Researcher: Which surface of the target, a four-helix bundle protein from Bacteroidota, does this 76-residue minibinder cover?

Target: MARSSGSIGANYIEANENLGVKDLAMHLKISRKEAKESKYWLTLLQDLNPQLHSISSVLISECEELRLIFSSIINKL

Starting binder: DPLSARRLVILTRGLFIAANSGDSRRADYLIREIRRRSAMLKRNKYRVAVENGIDPADPAAAAAQAPNGSSSDDDQ

In silico complex, binder last:
């Protein structure tokens, strides 16, 4: 699929497609880090608030699931 | 950014502060918001996977990343 709009179009289009994938991978890596950081806050919450153990365990599991999901997508890019 | 988990960080830090301050009403609100945001991020990841030619139902990465026991099922 050729969507060139410039004199260096073919090579630049290929570079632009790579930049789009690298941009997506960067956003996902940042999001994975943020899911890990969210899990950290929830772990602190759980350690200091035993009465919240049940709900905090659910939230921790959800953040971990997000982290693994982001890793999965990153690995396939 | 529909993939950003930055709000999730802000919400979870806020929940920690609210719980330690004894602000139960705010803590309950933040728990609900965290769950809503987490669900949204899961849905957005599905969409992003499809847009990039990745099968969102493909268990390959989940199988490789499934250590002991499915983490979302139940604590052992």
């Amino acid at each position: 699929m050729a969507r060139s709009s410039g004199s260096i179009g073919a090579n630049y289009i290929e570079a632009n497609e790579n930049l789009g994938v690298k941009d997506l991978a960067m956003h996902l890596k940042i999001s994975r880090k943020e899911a890990k950081e969210s899990k950290y806050w929830l772990t602190l919450l759980q350690d200091l608030n035993p009465q919240l153990h049940s709900i905090s365990s659910v939230l921790i599991s959800e953040c971990e699931e997000l982290r693994l999901i982001f890793s999965s997508i990153i690995n396939k890019l | 950014d529909p993939l950003s988990a930055r709000r999730l960080v802000i919400l979870t830090r806020g929940l920690f502060i609210a719980a330690n301050s004894g602000d139960s009403r705010r803590a309950d609100y933040l728990i609900r918001e965290i769950r809503r945001r987490s669900a949204m991020l899961k849905r957005n990841k599905y969409r992003v996977a499809v847009e990039n030619g990745i099968d969102p139902a493909d268990p390959a990465a989940a199988a490789a990343q499934a250590p002991n026991g499915s983490s979302s099922d139940d604590d052992q």

Modeller: A mostly helical face. The binder's first helix lies along target E34, S38, W41 and L45, and its second along target L59, L66 and I69. All structures and outcomes here are computed, not measured.

Researcher: What does Q65R do in the binder's third helix, where Q65 has no lasting target contact?

Modeller: The design ranks level with the start, which remains the current lead. The arginine finds no partner either.

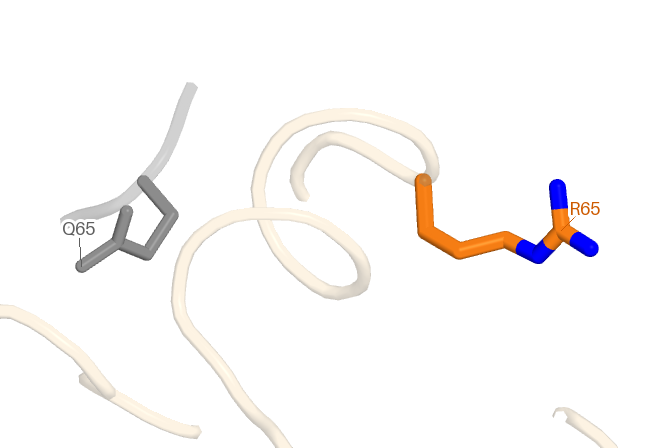
Q65R, with no target residue near enough to draw; close-ups show old side chains gray, new ones orange and target residues blue. Only one of the repeated predictions is pictured each time, with dashes for its possible hydrogen bonds; the text goes by what most predictions agree on, which may be fewer bonds.

Researcher: Binder K45, in the second helix, rests against target I69. What about K45A?

Modeller: It ranks far higher and becomes the current lead. The alanine meets target F70, and binder D55 gains a backbone hydrogen bond with target K76. A long, charged side chain probably fits poorly on this hydrophobic patch, while a methyl group lets the helix settle.

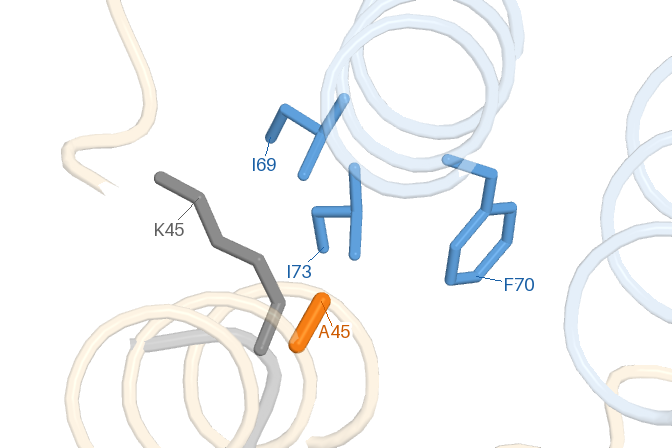
K45A with target I69, F70 and I73.

Researcher: Next come L3Y, L8F, F16M and I31L. The old residues touch, respectively, target L28 and S31; S38; W41, L44, L45 and L48; and I55.

Modeller: The calculation strongly disfavors the set, so it is dropped. Binder Y3 adds target L24, H27 and F70, and F8 reaches C63, but M16 loses L48 and binder R35 loses its salt bridge to target E62. The larger rings may disturb the fit, though no single replacement can be blamed.

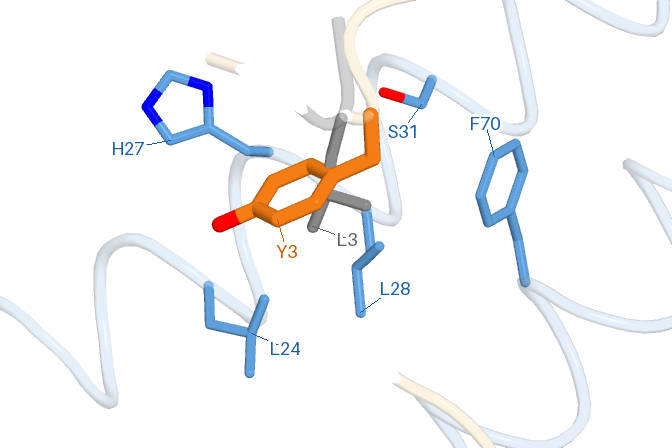
L3Y with target L24, H27, L28, S31 and F70.

Researcher: And D1S, N20S, P59L and A60D? Binder D1 grazes target H27, N20 hydrogen-bonds to target N49, P59 touches target E65 and I69, and A60 has no partner.

Modeller: This design ranks higher and takes over as the current lead. Binder S1 still grazes H27, S20 and D60 have no stable contacts, and L59 lies against target I69 and I73. Leucine plausibly suits those isoleucines, but this design cannot separate the four effects.

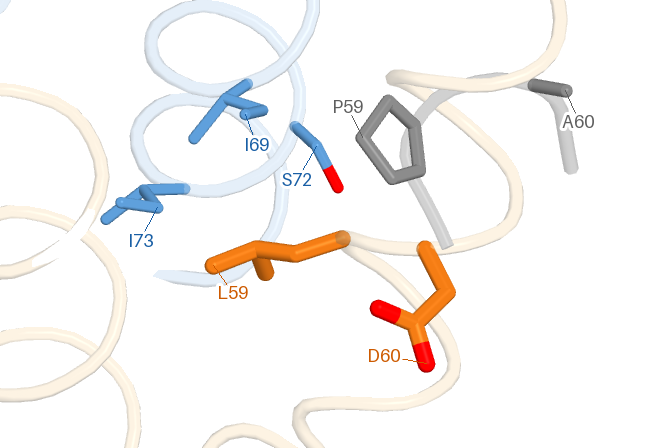
P59L and A60D with target I69, S72 and I73.

Researcher: Binder R6, in the first helix, has a backbone hydrogen bond with target E34. Does R6D matter?

Modeller: It is predicted to be harmless, and the current lead stays. The bond survives the charge reversal, presumably because it uses the backbone.

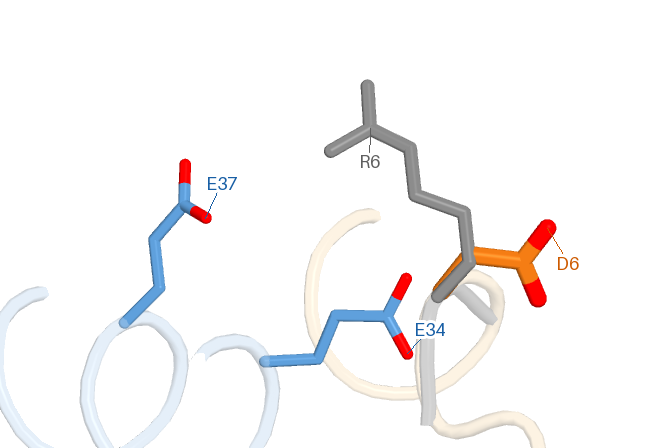
R6D with target E34 and E37.

Researcher: What about A5Y, R6H, A19N and A49L? Binder A5 and R6 bond to target E34, A19 brushes target L45, N49 and L52, and A49 touches target I73.

Modeller: By the model, this design is far less likely to bind, and it is discarded. Binder N19 hydrogen-bonds to target N49 and L49 keeps I73, but the pose shifts, and positions 3, 5 and 6 lose their hold. Tyrosine may be too bulky at position 5, though it is not tested alone.

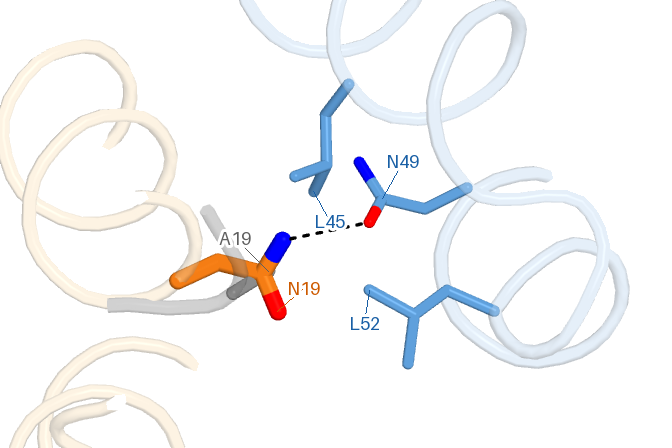
A19N with target L45, N49 and L52.

Researcher: Consider L3M, A19D, R35Q and Y46M. Binder L3 touches target L28 and S31, A19 sits near target N49, R35 contacts target L59 and E62, and Y46 skims target I69.

Modeller: The ranking hardly moves, so none is kept. Binder M3 adds target F70 and D19 hydrogen-bonds to N49, while Q35 gives up the E62 salt bridge. Either that bridge is dispensable or the gains offset it.

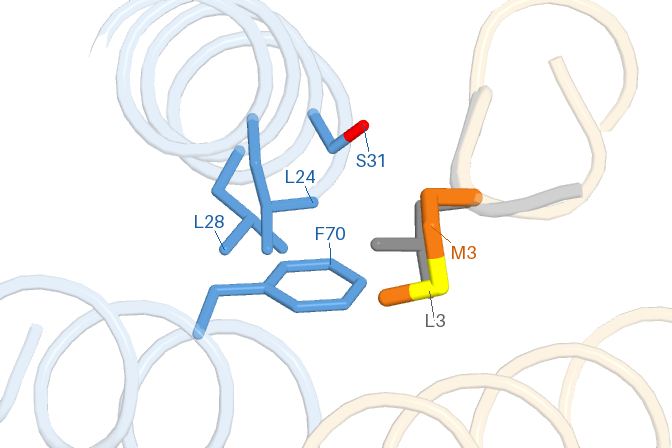
L3M with target L24, L28, S31 and F70.

Researcher: Binder P67, in a loop, has a backbone hydrogen bond with target S61. How does P67D fare?

Modeller: It ties with the current lead, which stands. The aspartate has no lasting contact, suggesting that bond contributes little.

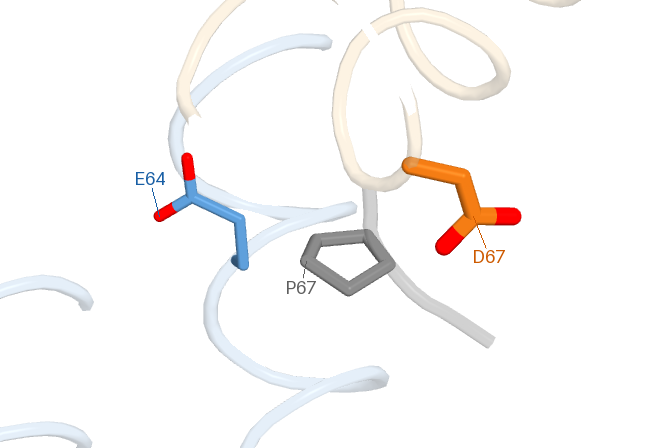
P67D with target E64.

Researcher: And I54Y, where the binder's loop isoleucine lies against target I73 and K76?

Modeller: The calculation is indifferent, and isoleucine stays. Tyrosine keeps both contacts, so there seems to be room for a ring. Binder D58 gains a salt bridge to K76, while binder N52 loses target L77.

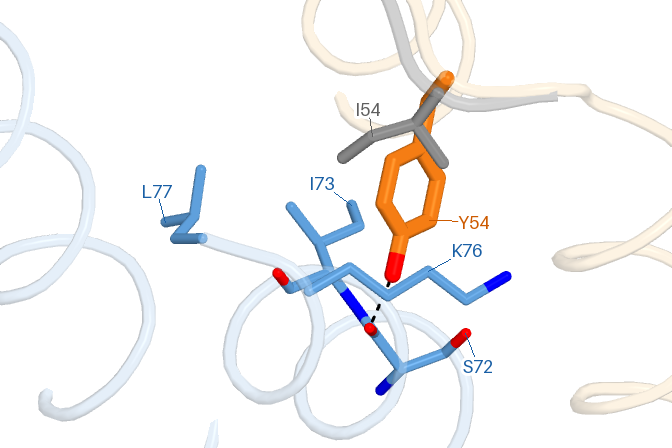
I54Y with target S72, I73, K76 and L77.

Researcher: Take L41V, N52D, L59M and A63S. In order, the old residues touch target L66; L77; I69 and I73; and E65 and I69.

Modeller: They are predicted to be neutral together and are not adopted. Binder V41 adds target F70, D52 switches to target L24, and S63 hydrogen-bonds to E65. Binder M59 keeps both isoleucines, so another flexible hydrophobic side chain apparently serves there.

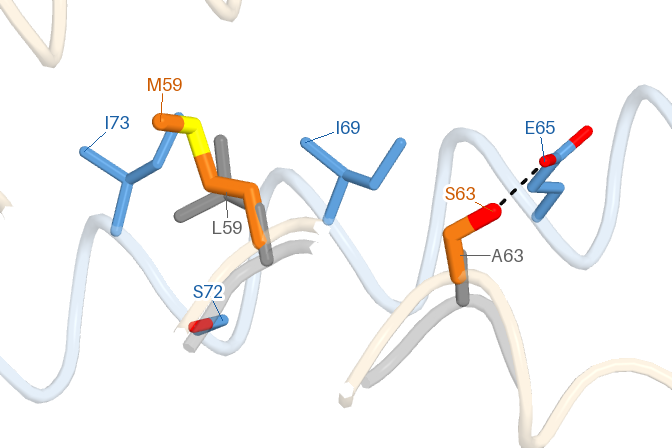
L59M and A63S with target E65, I69, S72 and I73.

Researcher: Binder F16, in the first helix, nestles among target W41, L44, L45 and L48. What does F16Y do?

Modeller: It ranks about the same, leaving the current lead in place. Tyrosine keeps those contacts, and its hydroxyl seems to add nothing.

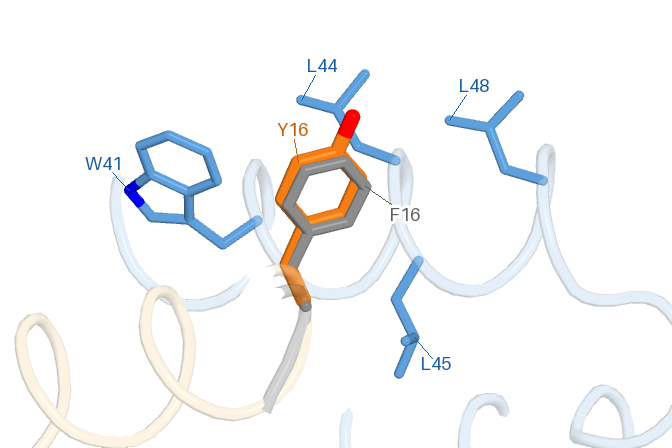
F16Y with target W41, L44, L45 and L48.

Researcher: And F16L, on that same patch?

Modeller: It is predicted to be harmless, but is not kept. Leucine holds target W41, L44 and L45 and loses L48, so neither the ring nor that contact appears essential.

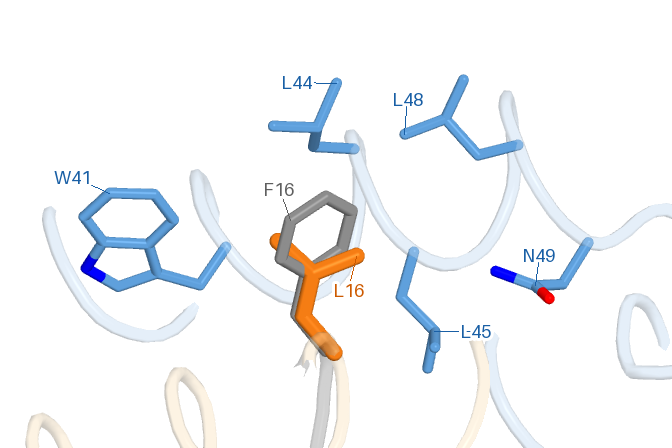
F16L with target W41, L44, L45, L48 and N49.

Researcher: What of S1D, S20N, M40R and D60A? Of the old residues, only S1 reaches the target, lightly at H27.

Modeller: The design ranks level, and the current lead is unchanged. Binder D1 rests on H27, N20 regains target N49, and R40 and A60 have no partners. Three earlier replacements are undone at no apparent cost, which points to P59L as the source of that gain, although M40R clouds the comparison.

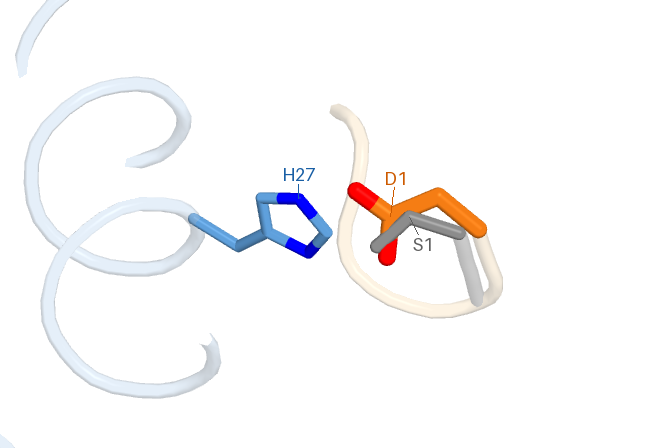
S1D with target H27.

Researcher: How about L3F, A19D, A62S and G69F? Binder L3 meets target L28 and S31, A62 meets target L68, and A19 and G69 lie near target N49 and S61, respectively.

Modeller: The calculation has no preference, so none is carried forward. Binder F3 adds target L24, H27 and F70, D19 and S62 hydrogen-bond to target N49 and S72, and F69 covers target S57 and S61. Binder L59 loses target I69, but the contacts do not clearly explain the tie.

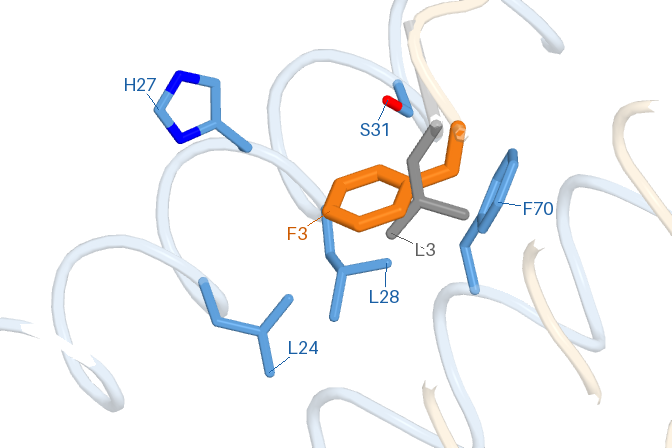
L3F with target L24, H27, L28, S31 and F70.

Researcher: What happens with R6A, given binder R6's backbone bond to target E34?

Modeller: The ranking holds steady, and arginine stays. Alanine keeps the bond, as aspartate does, again suggesting that the side chain matters little.

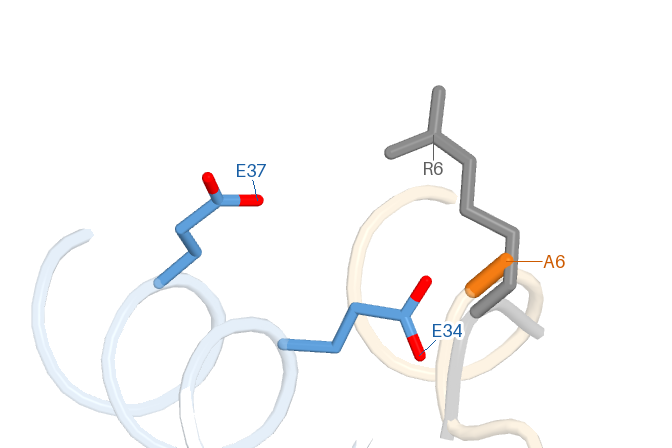
R6A with target E34 and E37.

Researcher: Now A5F, L15M, F16V and D58E. The old residues touch, in turn, target E34; L45; the patch around W41; and K76.

Modeller: This design ranks lower and is set aside. Binder F5 spreads across target S31, E34, A35, L66 and F70, M15 keeps L45, and E58 forms a salt bridge with K76. However, V16 loses target L44 and L48, and binder A45 loses F70. The ring may wedge the helices apart, or valine may be too short.

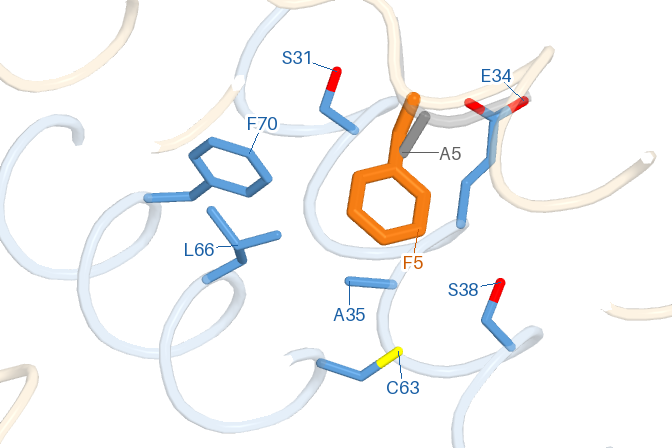
A5F with target S31, E34, A35, S38, C63, L66 and F70.

Researcher: And S20T, S24T, M40R and Q65R? Only binder Q65 touches the target, faintly at L68.

Modeller: They are predicted to make no real difference and are not kept. Binder R65 leans on L68 and T20 grazes target N49, while T24 and R40 have no partners. These positions are probably too peripheral to matter.

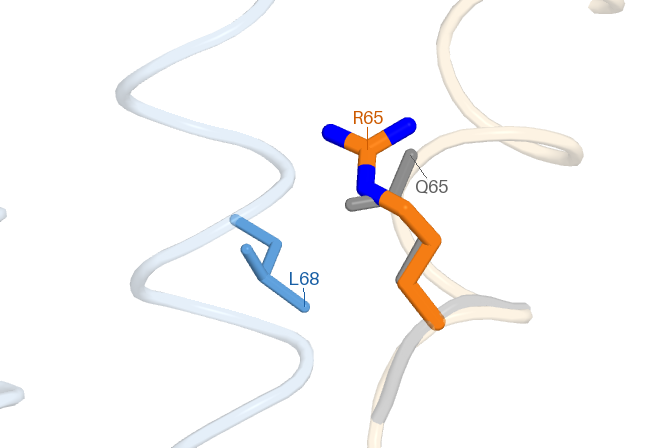
Q65R with target L68.

Researcher: Which design is best overall?

Modeller: The one carrying K45A, D1S, N20S, P59L and A60D. It ranks far above the start, with a confidently predicted interface.

Its sequence: SPLSARRLVILTRGLFIAASSGDSRRADYLIREIRRRSAMLKRNAYRVAVENGIDPADLDAAAAQAPNGSSSDDDQ

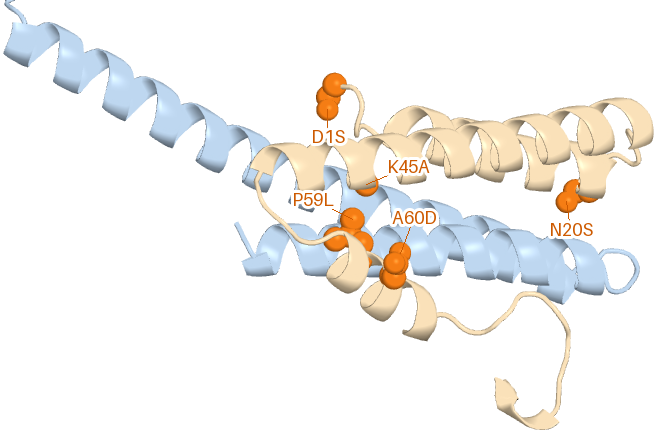
The final complex, with the target pale blue, the binder pale orange and side chains that differ from the start as orange spheres.

Researcher: So what does this target want from a binder?

Modeller: The predictions favor close hydrophobic contact around target I69, F70 and I73: alanine rather than lysine at binder position 45 and, less certainly, leucine or methionine at 59. At binder position 16, phenylalanine, tyrosine or leucine covers target W41, L44 and L45. Binder positions 3, 5, 6 and 9 supply backbone hydrogen bonds along target S31, E34 and S38, and position 6 accepts varied side chains.

Position 5 is safest kept small, since both designs with a ring there rank lower, although each carries other replacements. Avoid adding bulk or peripheral polar bonds merely to gain contacts, which often brings no predicted benefit.